Designing a minibinder against holo-[acyl-carrier-protein] synthase

The target was a holo-[acyl-carrier-protein] synthase from the Terrabacteria group, an enzyme that attaches a phosphopantetheine arm to acyl carrier protein.

Target sequence: MIAGVGVDMIEVARIERAVAHWGDRFLRRLFTPAEVARAGPGSLRPQRLAARFAAKAAVMTALGLGGRAMAWREIEVLNDTLGRPHVVLHGSADRIARQQGVAAVMVSLTHTSHVAIAQAVAVRHAGTRASPLTLPSPLNPLKYPGGSDDQTD

Starting binder, 94 residues: MTLREKLMVKLWKYILGITGDDFSDEEDVEMADWYFGGPFTISHVVEILRNIQPSYYESEETYLEKRNELISILEDAAEDGNEKAKEALEEFLN

The predicted pose of the binder on its target:
Amino acid sequence: MIAGVGVDMIEVARIERAVAHWGDRFLRRLFTPAEVARAGPGSLRPQRLAARFAAKAAVMTALGLGGRAMAWREIEVLNDTLGRPHVVLHGSADRIARQQGVAAVMVSLTHTSHVAIAQAVAVRHAGTRASPLTLPSPLNPLKYPGGSDDQTD
Amino acid sequence: MTLREKLMVKLWKYILGITGDDFSDEEDVEMADWYFGGPFTISHVVEILRNIQPSYYESEETYLEKRNELISILEDAAEDGNEKAKEALEEFLN
């Protein structure tokens, strides 16, 4: 049973510029050491980091967590033994998911040289009623750069 | 720093869950600008306040602490004359 869905994308260049500007300090704010290691060295590192950033945002949307007091590092996107993307929730993210009866969050990631896209599906335990909580788009600003759904202020 | 920049950094640190690190205030403004992709708005704060619940946190004490951080942003904006912040405070103060 599906409790929620989310999709997000980010231009690879945005992540690349942030890494170039702030380096490891940027990475430590948004990624765990394991996630940084999975991105690895080499020419695809920006795309891999961007894909994981998009995945974290998609998971937040799927759980209805946009803008709640949750650190981005609480949503960890790694790979299982078969190399498939795998989500581990920590702290408040884990607590909120459990309270919604979410058994797992499934993700799929892809990228080009320019754009990374991810989608997330929150899967509920059998017999648990779902009440999807989706926060408005303004709390995910990377999806709406310079153009918010918020028409005021 | 301008008041707008100060409030944007407060919201940004709230989102990250950070209480201290090796960024200066000026660097936090730059990263918040990168994160938000545009101007900070009071609507961001109001949206968060409407959706948080005590059960989302490890304790009610933690919930109240986080809620009060957001309220203080509205109070600072209202004191500076922001009418949306003044209206929003009527909704969230007992």

The target's site included a hydrophobic patch around Trp22, Phe26, Leu30 and Phe53, flanked by the positively charged Arg25, Arg28 and Arg29. It extended to the loops around Ala69 and Pro141 and the helix carrying Ile96 and Gln99.

All structures and binding changes here came from a model's predictions, not from measurements. Each step altered the parent sequence, meaning the best binder up to that point, and was compared with it.

Step 1. I48Y ranked level with the parent sequence. In the binder's third helix, Ile48 had rested against target Gly67 and Leu139. Tyrosine kept only Gly67, while small contacts appeared elsewhere, so the larger ring brought no net advantage and was not kept.

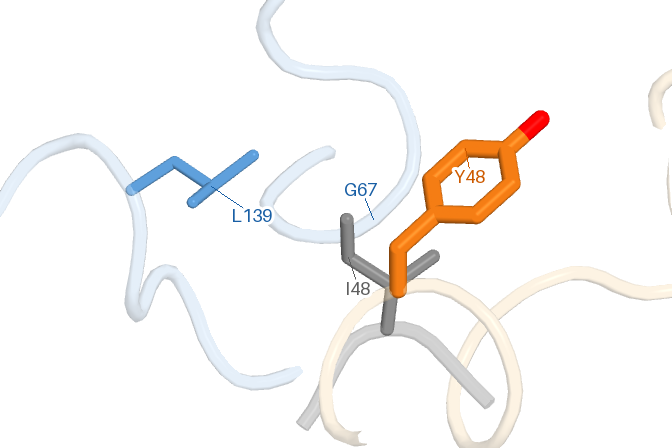
I48Y beside target Gly67 and Leu139, with the old side chain gray, the new one orange and target residues blue. Dashes in these pictures mark polar contacts in a single prediction; the text follows the consensus of the predictions, so the two can differ.

Step 2. I48M also left predicted binding about unchanged. Flexible methionine reached both of isoleucine's target partners, and binder Tyr35 gained a hydrogen bond to target Trp72. Position 48 seemed tolerant of different large side chains, and isoleucine stayed.

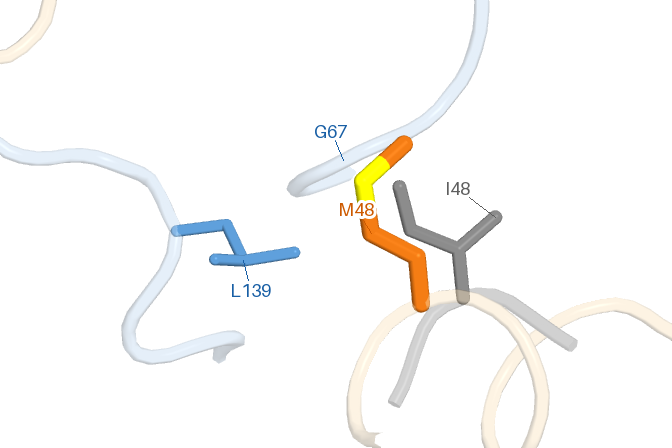
I48M beside target Gly67 and Leu139.

Step 3. D21I was predicted to weaken binding drastically. Asp21, in the loop before the binder's second helix, had formed a salt bridge with target Arg29. Isoleucine cannot pair with that charge, which may explain the loss, although the model could not place this variant reliably enough to show its contacts.

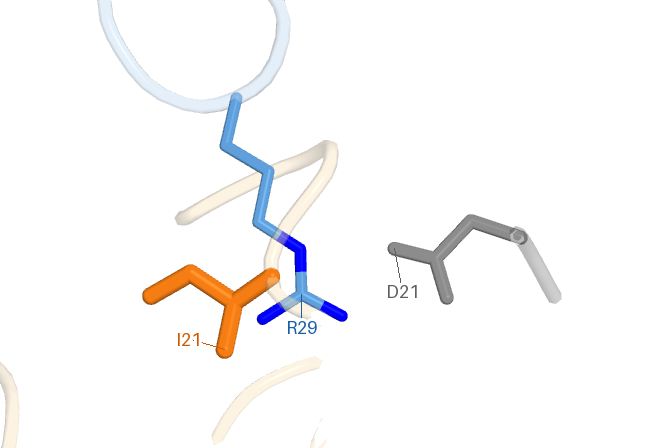
D21I near target Arg29, with the variant laid onto the parent sequence's pose.

Step 4. W34F was inferior by the score. From the binder's second helix, Trp34 had spread across target Ile15, Ala18, Trp22, Phe26, Leu30 and Phe53, and hydrogen-bonded with Arg14. Phenylalanine retained only Trp22. Being smaller and lacking the indole NH, it probably could not fill the pocket or anchor itself as well.

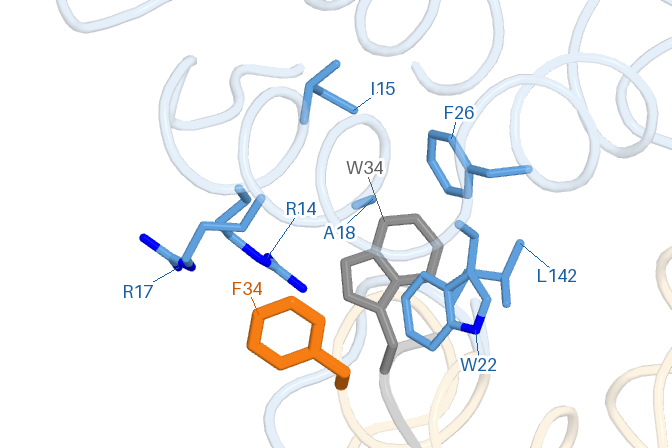
W34F among target Arg14, Ile15, Ala18, Trp22 and Phe26.

Step 5. Y56F made little difference to the ranking. This binder loop residue still leaned on target Ile96 and added a backbone hydrogen bond with Ser92. The tyrosine hydroxyl appeared dispensable in this setting, but removing it offered no gain, so the parent sequence stood.

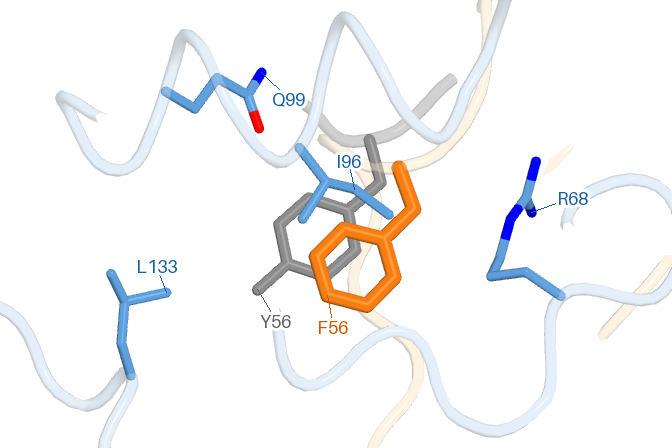
Y56F near target Arg68, Ile96 and Gln99.

Step 6. W34F+Y56H was predicted to bind more weakly. Phe34 held more of the target pocket this time, but still missed Ile15, Leu30 and Phe53. His56 kept target Ile96 and added Arg68 and Ser92. Since W34F had ranked worse alone, losing tryptophan could account for the result, leaving histidine's effect unresolved.

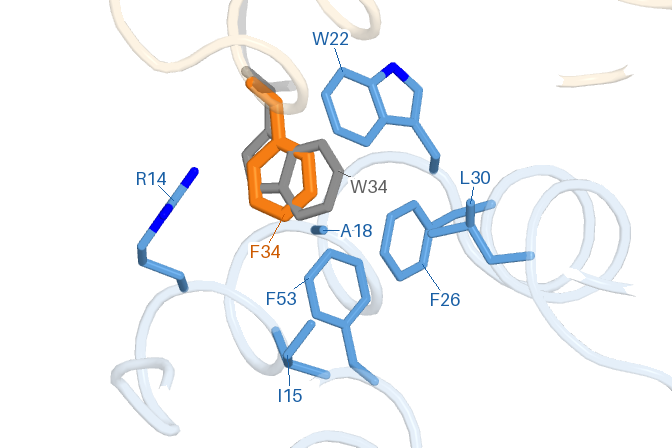
W34F within the target pocket of Ile15, Ala18, Trp22, Phe26, Leu30 and Phe53.

Step 7. D22A was expected to hurt. In the binder's acidic loop, Asp22 had made a salt bridge with target Arg28, plus packing and a backbone hydrogen bond with Arg25. Short, uncharged alanine held neither arginine. Other binder residues picked up contacts with target Arg25, apparently without making up for the lost charge pair.

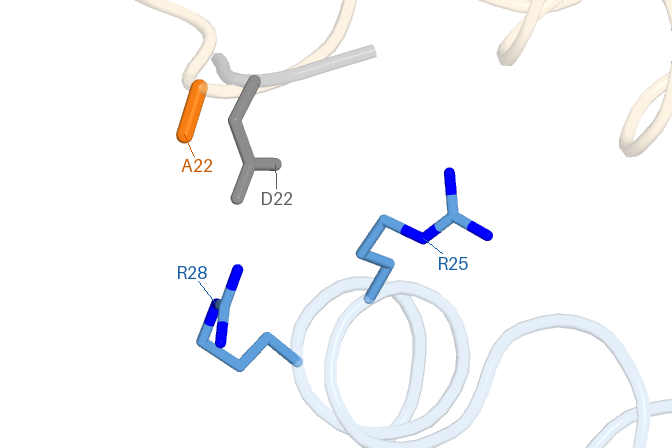
D22A beside target Arg25 and Arg28.

Step 8. D28G ranked worse than the parent sequence. It removed the salt bridge from the binder's second helix to target Arg29. The pose shifted, and binder Leu16 and Met31 lost that arginine too. The aspartate may have held this region in register, though glycine could also have loosened the helix.

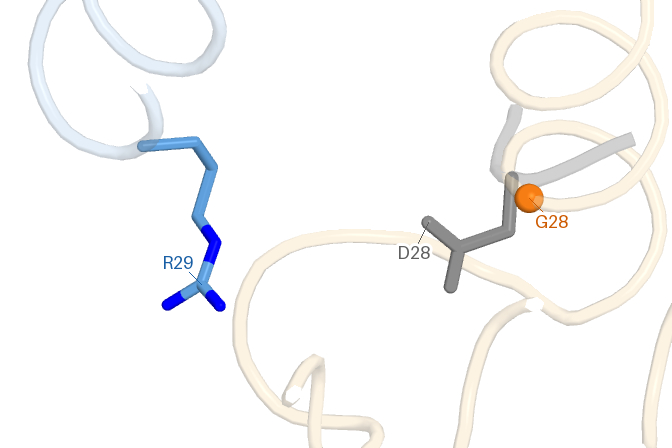
D28G beside target Arg29.

Step 9. H44Y was predicted to strengthen binding. His44, in the binder's third helix, had only grazed target Pro138 and Leu139, whereas tyrosine settled against Pro141. Aromatic rings pack well on proline, which offered a plausible explanation. Binder Tyr14 and Ile48 also gained contacts with target Arg68, and this variant became the parent sequence.

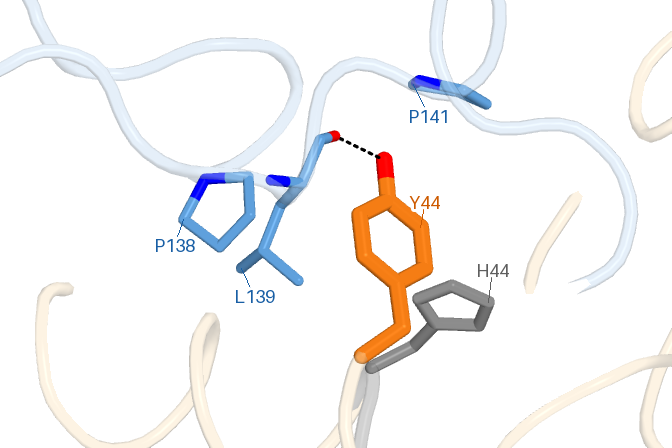
H44Y beside target Pro138, Leu139 and Pro141.

Step 10. P39T was superior by the score and was carried forward. Pro39, in a binder loop, had made no lasting contact with the target, and threonine merely brushed target Pro141. So little contact hardly explained the gain; releasing proline's constraint on the backbone may have let the loop sit better.

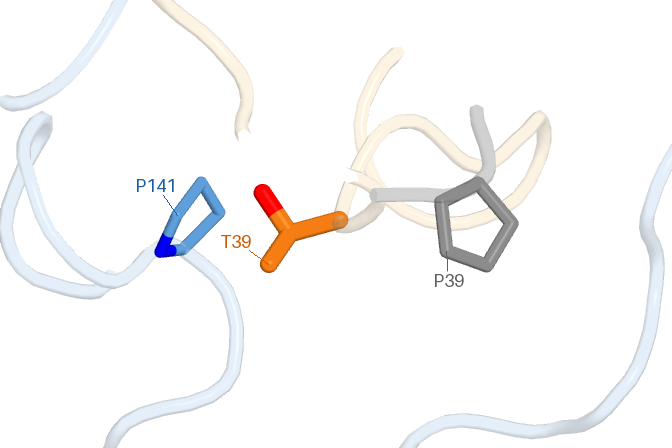
P39T near target Pro141, with the old binder laid onto the new pose.

Step 11. I48L+Y56F was predicted to weaken binding. Leucine lay against target Arg68 just as isoleucine had. Binder Tyr56, however, had by now acquired a hydrogen bond to that arginine; phenylalanine lost both Arg68 and Gln99 on the target while gaining Leu65. The hydroxyl may have mattered more than in step 5, but the leucine could equally have contributed.

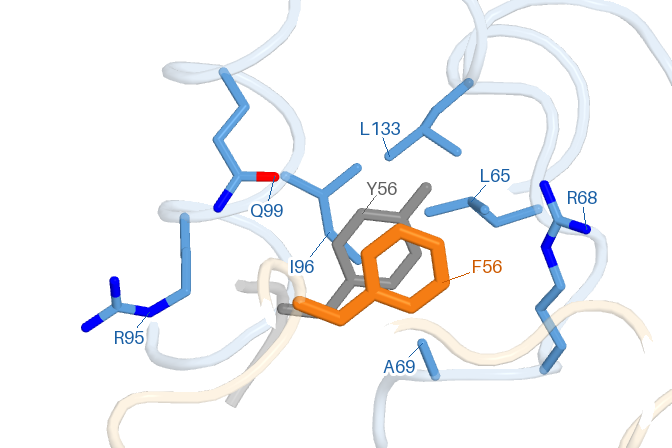
Y56F near target Leu65, Arg68, Ile96 and Gln99.

Step 12. Y14K+K66T ranked far worse. Tyr14, in the binder's first helix, had packed against target Ala69, while lysine scarcely reached it. In the fourth helix, position 66 went from no stable contact to a faint one with the same alanine. Binder Asp21 also lost its salt bridge to target Arg29. Trading a ring for a positive charge near an arginine-rich surface was a plausible cause, though neither mutation was tested alone.

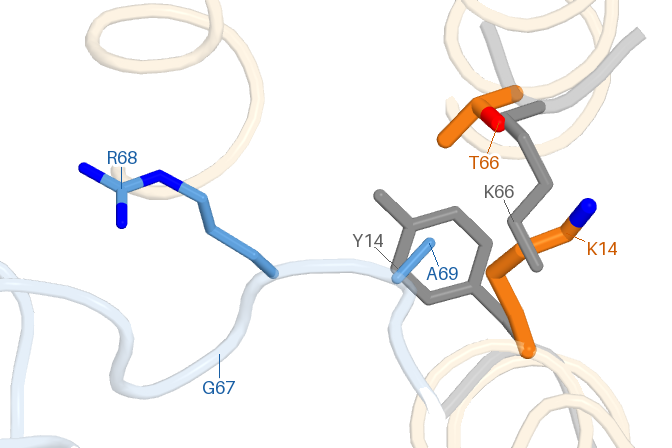
Y14K+K66T near target Gly67, Arg68 and Ala69.

Step 13. I52F+E58S was predicted to bind much more weakly. Both were binder loop positions. Isoleucine had lightly touched target Arg68 and Ala69, and phenylalanine made no lasting contact. Serine packed against target Arg95, which glutamate had only skimmed, but gave up a complementary charge. Hydrogen bonds from binder Tyr35 and Ser55 also disappeared, suggesting a wider disturbance that could not be assigned to either mutation.

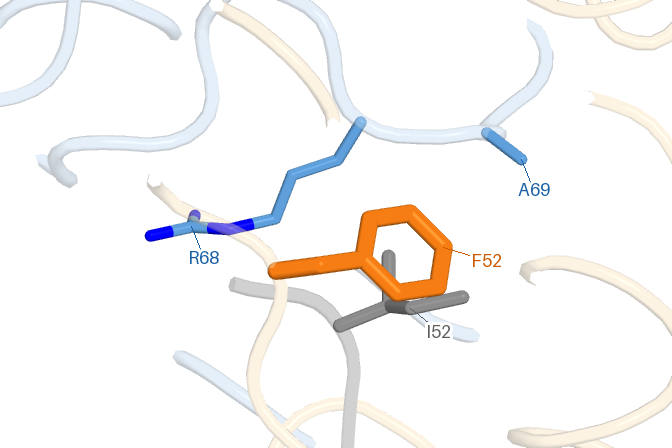
I52F near target Arg68 and Ala69.

Step 14. E47D+Q53K was expected to help. In the binder's third helix, Glu47 had had no steady partner, but the shorter aspartate formed a salt bridge with target Arg68. Lys53, in the following loop, gave up glutamine's hydrogen bond to target Gln99, while binder Ile42 gained contact with target Asp150. The new salt bridge was an attractive explanation, though never isolated, and both mutations entered the parent sequence.

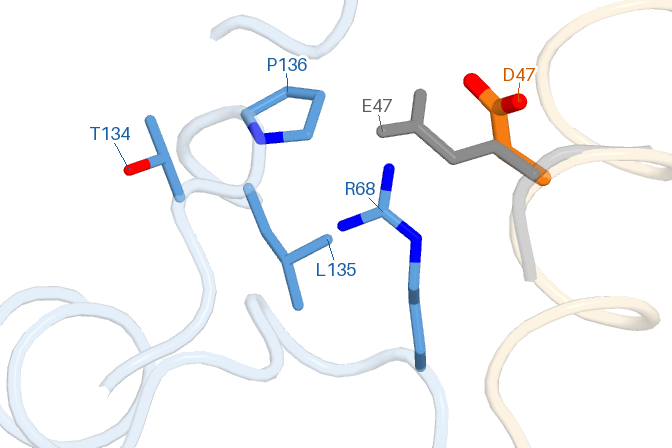
E47D beside target Arg68.

Step 15. E27D was inferior by the score. This residue in the binder's second helix kept its salt bridge with target Arg25, but binder Asp22 lost packing on that arginine and Phe23 lost target Trp22. Maintaining the bridge with a shorter side chain may have pulled these neighbours out of place, so glutamate stayed.

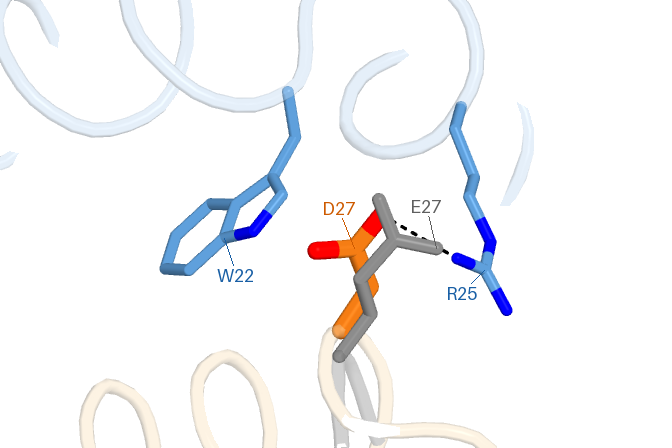
E27D near target Trp22 and Arg25.

Step 16. T39F was expected to hurt binding. In the parent sequence, binder Thr39 now nestled against target Pro141 and Leu142. Phenylalanine lost both and only grazed Gly146, and binder Ile42 parted from target Asp150. The ring was probably too bulky for this spot, and it was not kept.

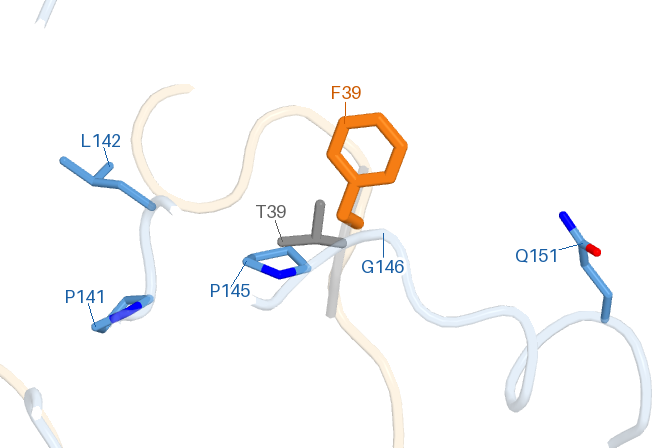
T39F near target Pro141, Leu142 and Gly146.

The best design overall was the one from step 14, carrying P39T+H44Y+E47D+Q53K. It ranked far better than the starting binder, and its interface was predicted with confidence.

Final binder: MTLREKLMVKLWKYILGITGDDFSDEEDVEMADWYFGGTFTISYVVDILRNIKPSYYESEETYLEKRNELISILEDAAEDGNEKAKEALEEFLN

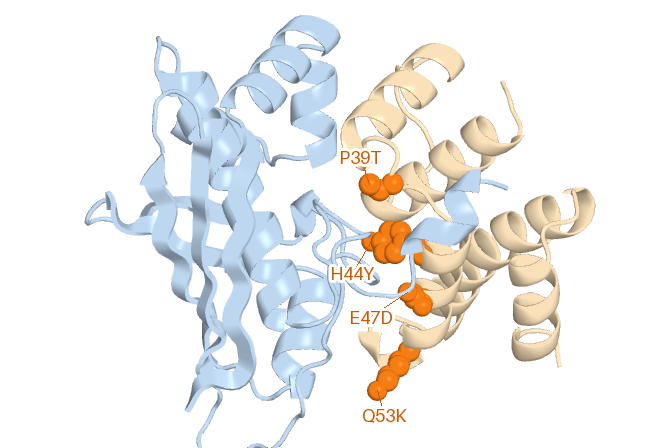
The final complex, with the target pale blue, the binder pale orange and side chains that differ from the start as orange spheres.

What did this target want from a binder? The predictions favored an aromatic anchor beside a cluster of acids. Binder Trp34 filled the hydrophobic pocket, with Phe23 and Met31 packing alongside. Binder Asp21 and Asp28 paired with target Arg29, Asp22 with Arg28, and Glu27 with Arg25. Length appeared to matter as well as charge: glutamate was preferred at binder position 27, whereas aspartate at 47 reached target Arg68.

Around that core, the predictions favored compact threonine at binder position 39 and tyrosine at 44, although Tyr44 was not among the final model's steady contacts. Position 48 tolerated several large side chains. Keeping binder Tyr14, Ile52, Tyr56 and Glu58 was the cautious choice, since the losses there came only from paired mutations. The changes to avoid, by these predictions, were shrinking Trp34, removing the acids facing the target's arginines, shortening Glu27 and putting a bulky ring at position 39.